# A nanobody against a VRR-NUC domain protein

The target was a protein containing a VRR-NUC domain, a fold associated with nucleases, and the sequence used may represent only one domain of it. The site spanned helices, strands and their connecting loops. The binder was a 113-residue nanobody (VHH), with three complementarity-determining regions (CDRs) on a supporting framework.

Target sequence: MRAARVDQNHEQVVTALRAAGATVQSLAGVGKGVPDLLVGYQGQTLLLEVKDGHKPPSKRALNEDQLRWHGNWNGGALAVVDSPDGALRILGVLK

Starting nanobody: EVQLVESGGGVVQPGGSLRLSCVASRIIDIIHPMAWYRQTPGNQRDWLATIDSDGYTNYADSVKGRFTVSRDNAKNTVYLQMNSLRPEDTALYYCRDFTRGYWGQGTLVTVSS

This is the structural model for those sequences.
């Protein structure tokens, strides 16, 4: 049994971030609403939640655990991205 | 940097209505998913409603049917229409930009009998 199925969009996002020079650590196995990715870039630490932008809105909405986690995070940047380009825009690599 | 400014809070009687506004201080990207939360002293923030970039909305069960989230992209503004207010709706209300992870400063709503 795989711990989680590999999401093509998730893998593409990670690849794009690393190609831009970011350090990326998956947190997907932690659960309880914790964002998918811990990202280090140019002295900044970011948390990214990855959703599949090709899915309808109902399929890419944050679930209850994620909404609670996001609403109570008081640390650094925390964002939701739905594509590799979206992730690069968060880093400021892409406009 | 983006600042979010909530407004429209105030004191209202039970059963009353208020409309909250959340304005981004710069016009940089109004297609972001946005949400409303509220917080009472000593408690975590509670999610209330989300509006995504396509205009789809979701609501917490505690406010479904009473609150409506909407957006006006031309004004870079998200609204929360709150109807049939109850004393337990008393809280500090925040908006949040999920794409950039920013919070507003909050606007206080007091529902007093």
């Amino acid at each position: 049994m795989r711990a989680a199925r590999v999401d093509q969009n998730h893998e593409q996002v990670v690849t794009a971030l690393r190609a831009a020079g970011a350090t990326v650590q998956s947190l997907a196995g932690v659960g309880k609403g914790v964002p998918d990715l811990l990202v280090g870039y140019q002295g900044q630490t970011l948390l990214l939640e990855v959703k599949d932008g090709h899915k309808p809105p109902s399929k890419r909405a944050l679930n209850e655990d994620q909404l609670r986690w996001h609403g109570n995070w008081n640390g650094g940047a925390l964002a939701v991205v739905d594509s590799p380009d979206g992730a690069l825009r968060i880093l400021g690599v892409l406009k | 940097e983006v600042q979010l400014v909530e407004s429209g809070g105030g004191v209202v009687q039970p059963g009353g209505s208020l409309r909250l506004s959340c304005v981004a201080s710069r016009i940089i990207d109004i297609i972001h998913p946005m949400a409303w939360y509220r917080q009472t002293p000593g408690n975590q923030r509670d999610w209330l409603a989300t509006i995504d970039s396509d205009g789809y909305t979701n609501y917490a069960d505690s406010v479904k049917g009473r609150f409506t989230v909407s957006r006006d992209n031309a004004k870079n503004t998200v609204y929360l229409q709150m109807n049939s207010l109850r004393p337990e709706d008393t809280a500090l209300y925040y908006c949040r930009d999920f794409t950039r992870g920013y919070w507003g400063q909050g606007t206080l709503v007091t529902v007093s009998s």

Residues are numbered sequentially along each chain, without an antibody numbering scheme. All structures and effects described here were computed, and none was measured.

In the starting model, the binder's Tyr37, Gln44, Arg45, Trp47 and Trp103 formed a framework surface against the target stretch from Leu67 to Asn74. CDR2 lay beside target Pro57 and Arg60, and CDR3 ran along the strand bearing target Leu78 and Val80. Each mutant was compared with the parent sequence, meaning the best design up to that point.

## CDR2 and CDR3 on either side of the site

The edit D54R, in CDR2, ranked far lower than the starting design. The binder's Asp54 had formed a salt bridge with target Arg60, and with arginine in its place the complex could not be modelled reliably. Turning an attraction into a meeting of positive charges was the likely cause.

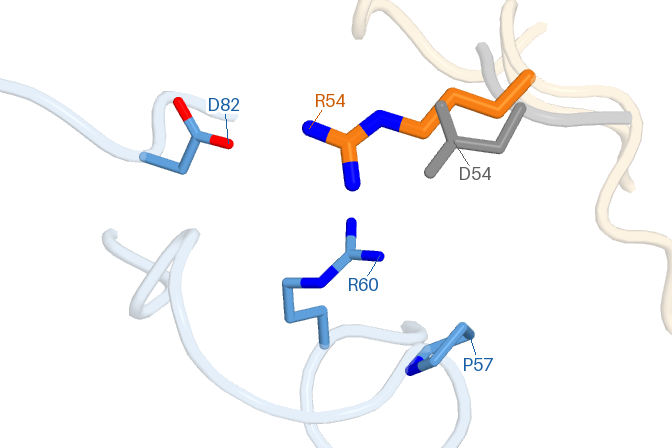
D54R is shown near target Pro57, Arg60 and Asp82, with the old side chain gray, the new one orange and target residues blue. Only one of the repeated predictions is pictured each time, with dashes for its possible hydrogen bonds; the text follows the consensus of the predictions, so the two can differ.

F98L, in CDR3, scored above the parent sequence. The binder's Phe98 had rested against target Leu62, Leu67, His70 and Val80, with a backbone hydrogen bond to Val80. Leucine kept only the contacts with the target leucines, but the binder's Thr99 took over the bond to Val80, its Trp47 reached target Glu64, and its Arg100 met target Ile90. A smaller hydrophobic side chain may have let the surrounding residues settle more comfortably. F98L was carried forward.

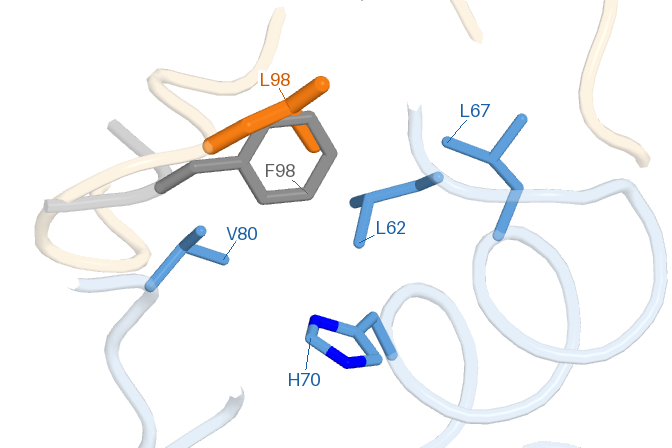
F98L is shown with target Leu62, Leu67, His70 and Val80.

For G101K, further along CDR3, the predicted effect was strongly negative. The binder's Gly101 had only grazed target Leu78, and the lysine mutant yielded no trustworthy arrangement of the chains. Glycine takes little room and permits unusual backbone angles, and either property could have mattered here.

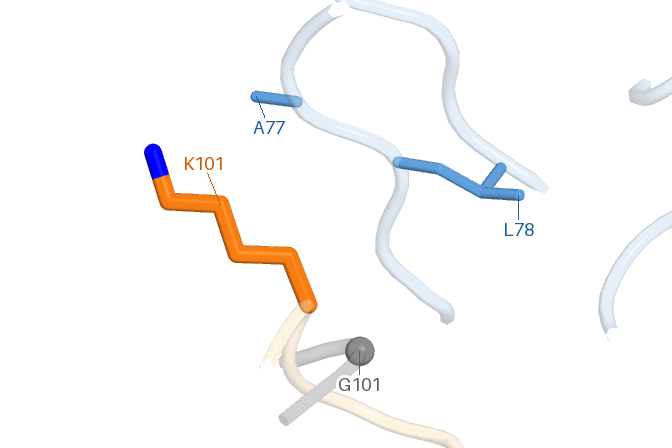
G101K is overlaid on the parent's pose beside target Ala77 and Leu78.

The CDR3 edit T99S ranked lower than the parent sequence. Serine made the same backbone hydrogen bond to target Val80 as threonine had, so the contacts did not explain the difference.

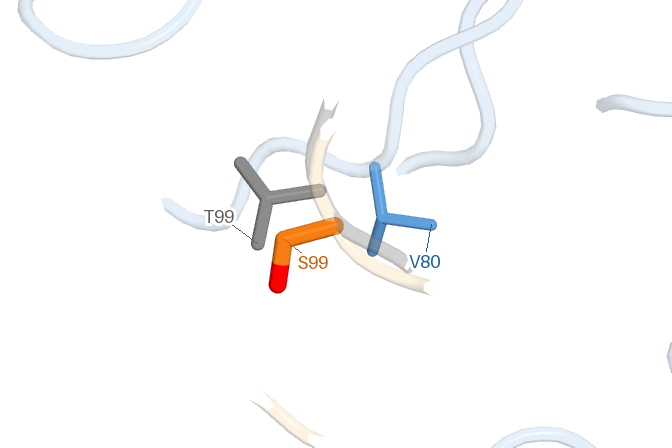
T99S is shown next to target Val80.

Back in CDR2, D54Y was predicted to be severely damaging. The salt bridge from the binder's Asp54 to target Arg60 was no longer possible, and the model found no dependable placement for the nanobody. Because a neutral ring fared as poorly as arginine, loss of the acid, perhaps together with added bulk, seemed a better explanation than repulsion alone.

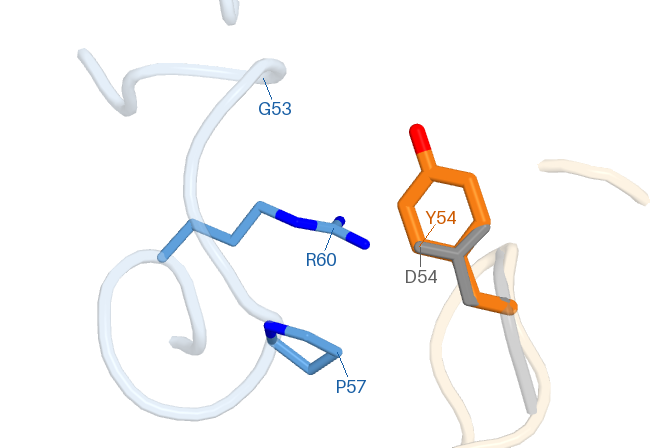
D54Y is superimposed on the parent's pose near target Gly53, Pro57 and Arg60.

The CDR3 mutant L98R was much less likely to bind, by the model. The binder's Leu98 had nestled against target Leu62 and Leu67, whereas arginine left the binding geometry uncertain. Such a nonpolar patch would offer little compensation for stripping water from a charged group.

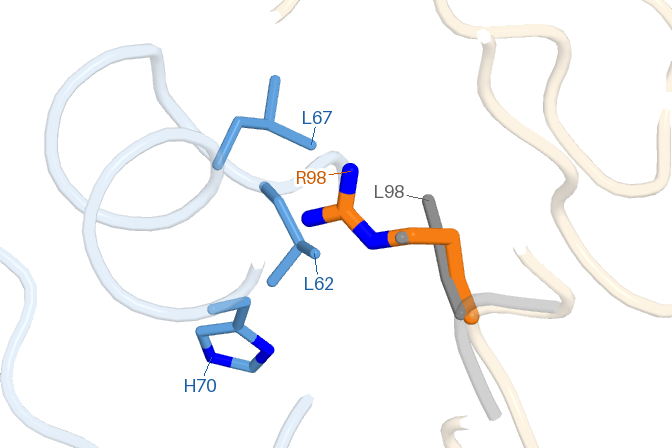
L98R is overlaid on the parent's pose with target Leu62, Leu67 and His70.

## Around the target loop at Arg60

D52E, in CDR2, scored far above the parent sequence. The binder's Asp52 had made only glancing contact with target Pro57 and Arg60, while glutamate, longer by a methylene group, lay against target Ala61. Extra reach plausibly helped, but the binder's Asp54 also lost its salt bridge with Arg60, so the contacts accounted poorly for so large a gain. D52E joined F98L in the parent sequence.

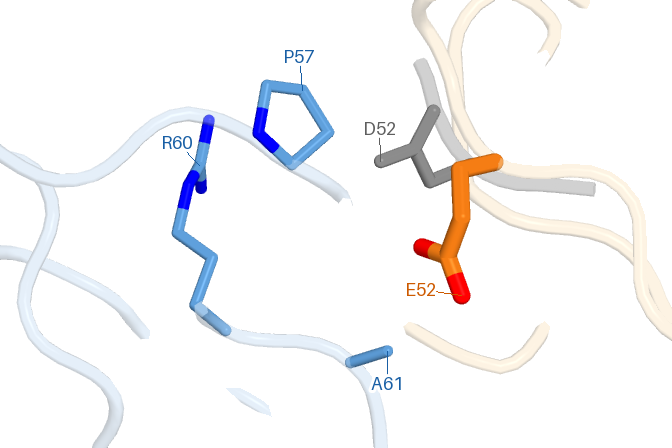
D52E is shown with target Pro57, Arg60 and Ala61.

The CDR1 edit P33W was predicted to be advantageous. The binder's Pro33 had no consistent contact with the target, but tryptophan spread across target Lys51, Leu62, Val80 and Asp82. Its broad ring probably filled unused space, covering both hydrophobic residues and the carbon stems of charged ones.

CDR2 changed its contacts too: the binder's Glu52 and Asp54 both formed salt bridges with target Arg60, and its Tyr56 leaned on target Pro57. The contacts of binder Glu52 with target Ala61 and of binder Arg100 with target Ile90 were lost. The parent sequence became P33W+D52E+F98L.

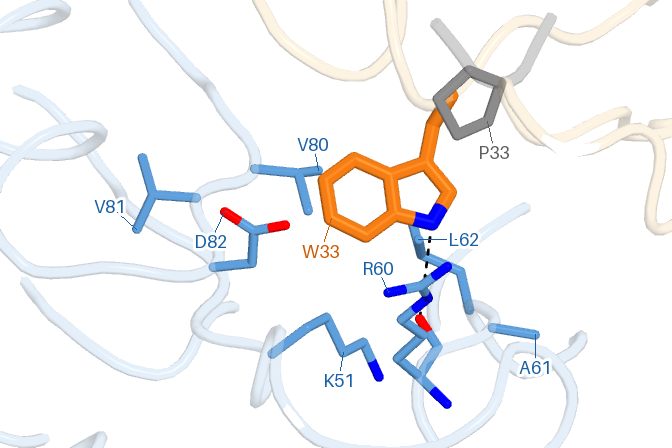
P33W is shown among target Lys51, Arg60, Ala61, Leu62, Val80, Val81 and Asp82.

## The base of CDR3 and the CDR1 loop

R96N, at the base of CDR3, scored below the parent sequence. The binder's Arg96 had brushed target His70 and Leu78, and the shorter asparagine made no lasting contact, although the binder's Leu98 now touched His70. Arginine may have contributed through its reach, its charge or its support of the loop.

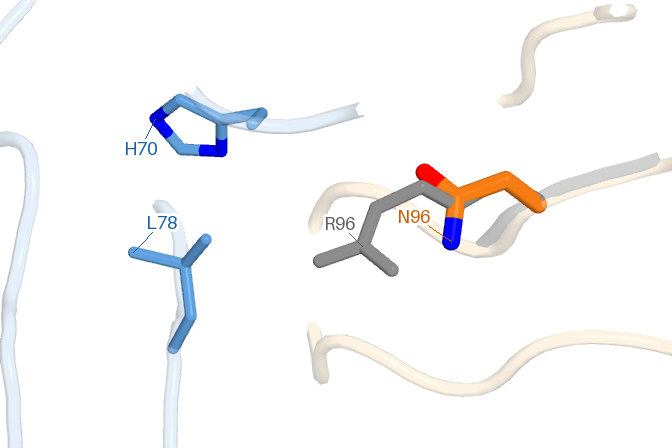
R96N is shown near target His70 and Leu78.

At the same position, R96W ranked far lower. In place of arginine's light contacts, tryptophan pressed against target Gly71, and the binder's Gly101 gained a backbone hydrogen bond to target Leu78. However, binder Trp103 lost its contact with Gly71, and binder Asp54 lost its contact with target Pro57. The ring appeared to displace a framework contact, and neither replacement reproduced what the long, flexible arginine provided.

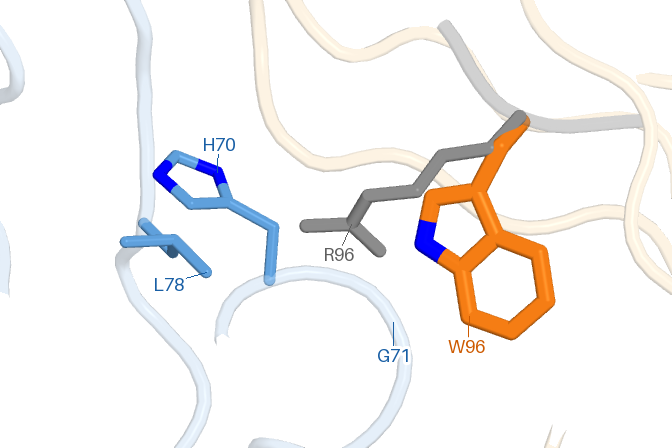
R96W is shown with target His70, Gly71 and Leu78.

D29N, in CDR1, was predicted to be tolerated, ranking about level with the parent sequence. Neither aspartate nor asparagine engaged the target consistently, which suggested that this charge mattered little to recognition. The edit was not kept.

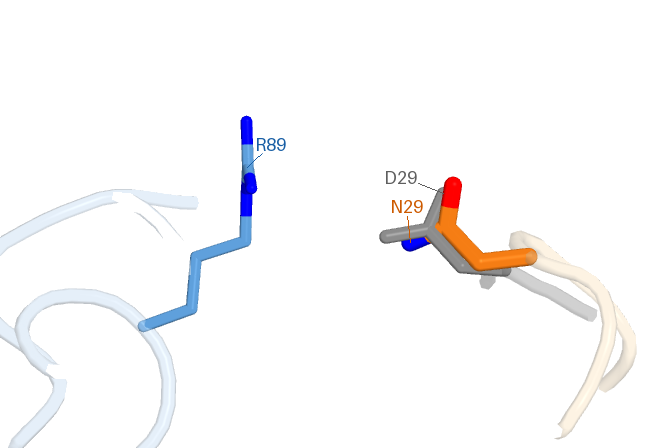
D29N is shown with target Arg89.

## The charged edge and the central patch

For D54E, in CDR2, the predicted effect was positive. Like aspartate, glutamate touched target Pro57 and formed a salt bridge with target Arg60. In addition, the binder's Trp33 now lay against Arg60 and its Leu98 against target His70. Unlike arginine or tyrosine, glutamate preserved the negative charge, and its extra length may have let the neighbors fit more closely. D54E was added to the parent sequence.

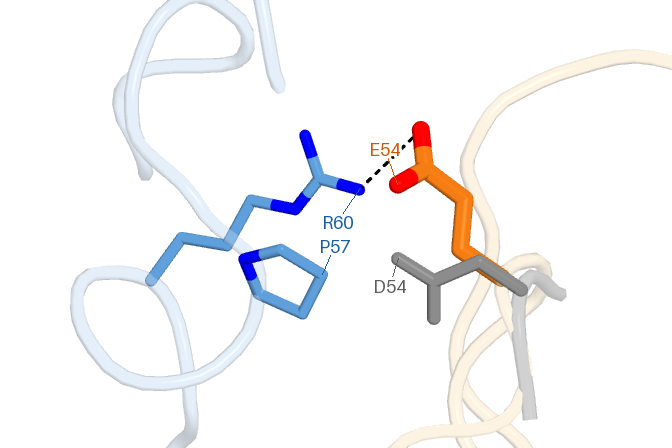
D54E is shown beside target Pro57 and Arg60.

The CDR3 mutant L98I ranked lower. In this parent sequence, the binder's Leu98 contacted target Leu67 and His70 and made a backbone hydrogen bond with target Val80. Isoleucine touched target Leu62 instead, and the binder's Trp33 lost its contact with target Arg60. Isoleucine matches leucine in size but branches nearer the backbone, so shape evidently counted alongside hydrophobicity.

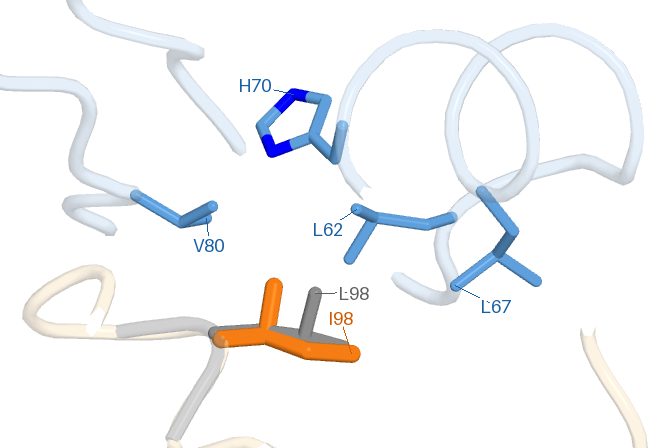
L98I is shown with target Leu62, Leu67, His70 and Val80.

## CDR3 along the target strand

G101S scored far below the parent sequence. Where the binder's glycine had scarcely met target Leu78, serine lay against it and hydrogen-bonded to its backbone. Binder Arg96 also bonded to the backbone of target His70, binder Tyr56 reached target Ala61, and binder Arg100 met target Ile90.

In exchange, the binder's Leu98 lost its contact with His70 and its backbone bond to target Val80, and its Trp33 parted from target Leu62. Even a small side chain seemed to shift CDR3, gaining peripheral contacts at the expense of central ones.

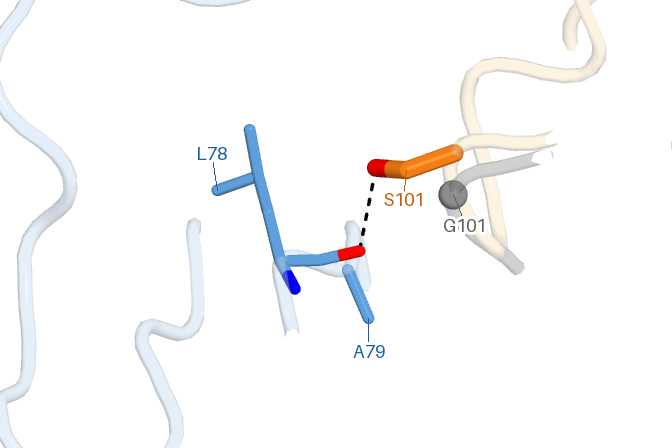
G101S is shown beside target Leu78 and Ala79.

The predicted effect of T99N was essentially neutral. Asparagine retained threonine's backbone hydrogen bond to target Val80, while the binder's Arg100 gained contact with target Ile90 and its Leu98 lost contact with target His70. A main-chain bond can accommodate different side chains, though this did not explain why serine had fared worse. Thr99 stayed in the parent sequence.

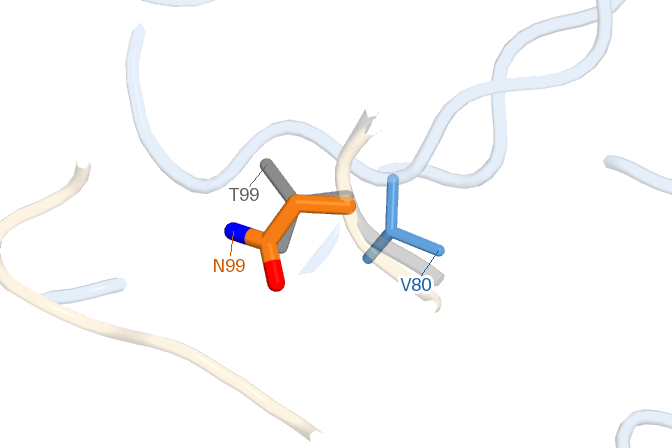
T99N is shown next to target Val80.

L98R, made again on the current parent sequence, was predicted to be highly damaging. Leucine had touched target Leu67 and His70 and bonded to the backbone of target Val80, but arginine again gave no reliably modelled complex. The intervening edits had apparently made this patch no more hospitable to a long, charged side chain.

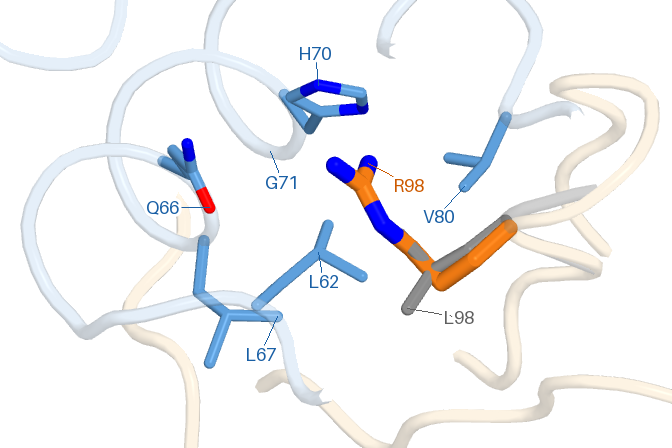
L98R is laid onto the parent's pose among target Leu62, Gln66, Leu67, His70, Gly71 and Val80.

## The Pro57 and Leu78 flanks

The CDR2 mutant E52T was less likely to bind, by the model. The binder's Glu52 had rested on target Pro57 and formed a salt bridge with target Arg60, whereas threonine merely skimmed Pro57. The contacts of binder Trp33 with Arg60 and binder Leu98 with target His70 also disappeared. Together with the earlier result for aspartate, this suggested that the position benefited from length as well as negative charge.

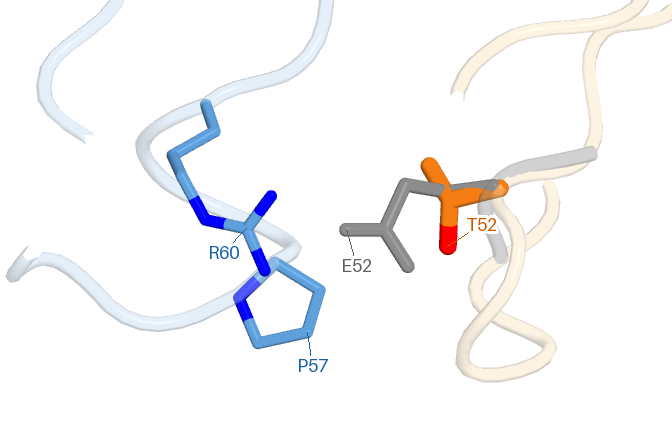
E52T is shown with target Pro57 and Arg60.

Y56T, also in CDR2, ranked far lower than the parent sequence. The binder's Tyr56 had covered target Pro57 and Ser58, and threonine reached only the proline. The binder's Leu98 also lost its contact with target His70 and its backbone bond to target Val80. Aromatic rings stack well against proline, and this one may have steadied the nanobody's whole orientation.

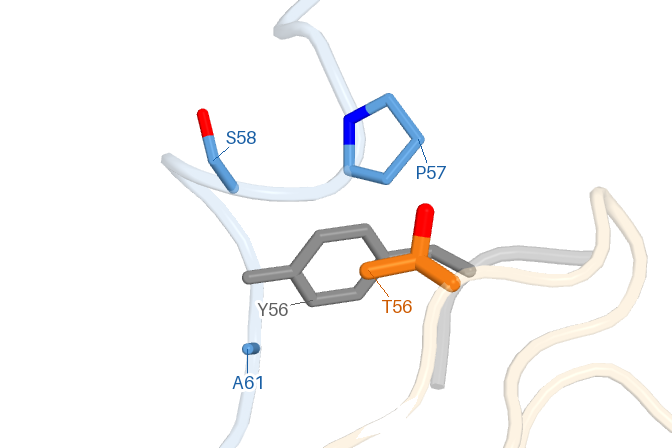
Y56T is shown with target Pro57, Ser58 and Ala61.

In CDR3, G101N had a strongly negative predicted effect. Asparagine turned glycine's faint touch on target Leu78 into close contact and a backbone hydrogen bond, while the binder's Arg96 lay against target His70 and bonded to its backbone. As with serine, however, the binder's Leu98 lost both His70 and its bond to target Val80. The results for lysine, serine and asparagine all suggested that the loop needed glycine's small size or flexibility.

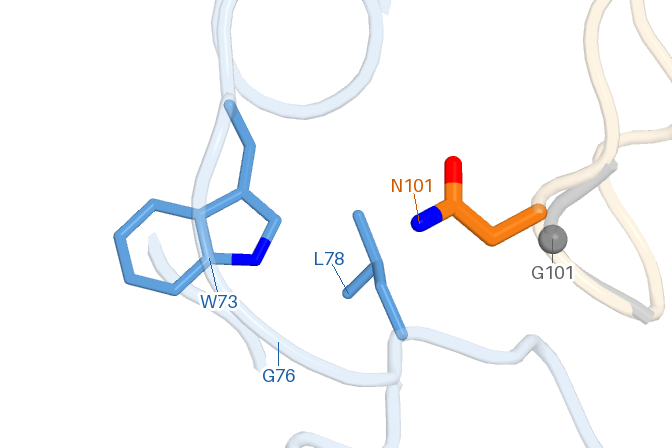
G101N is shown near target Trp73, Gly76 and Leu78.

## The assembled interface

The best design overall was P33W+D52E+D54E+F98L. It ranked far higher than the starting nanobody, and its interface was predicted with confidence.

Final nanobody: EVQLVESGGGVVQPGGSLRLSCVASRIIDIIHWMAWYRQTPGNQRDWLATIESEGYTNYADSVKGRFTVSRDNAKNTVYLQMNSLRPEDTALYYCRDLTRGYWGQGTLVTVSS

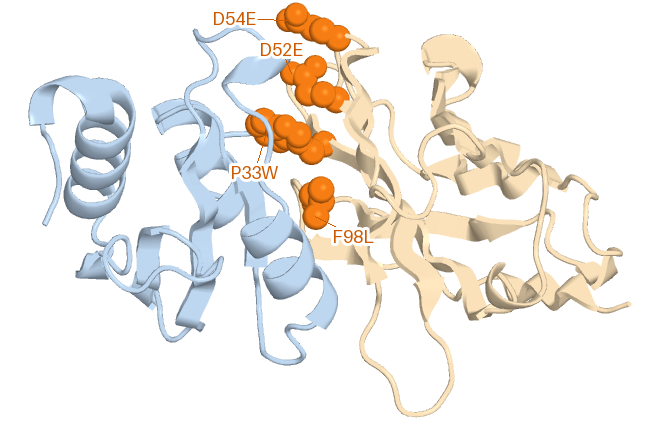
The final complex is shown with the target pale blue, the binder pale orange and the side chains that differ from the start as orange spheres.

Around target Pro57 and Arg60, the predictions favored glutamates at binder positions 52 and 54 for salt bridges, and tyrosine at 56 to cover target Pro57 and Ser58. They favored tryptophan at binder position 33, spanning the surface from that loop to target Val80 and Asp82. At binder position 98, leucine suited the patch around target Leu67 and His70 better than phenylalanine, isoleucine or arginine.

Elsewhere in CDR3, the predictions favored arginine at 96, threonine or asparagine at 99, and glycine at 101, with the backbone of residues 98 and 99 bonded to target Val80. The binder's framework residues Tyr37, Gln44, Arg45, Trp47 and Trp103 completed the interface, but were never varied.

The changes to avoid, by the model, were removing either CDR2 acid, shrinking the binder's Tyr56, placing a positive charge at position 98, crowding position 96 with a large ring, and adding a side chain at position 101. New contacts along the CDR3 edge did not compensate when established ones were lost.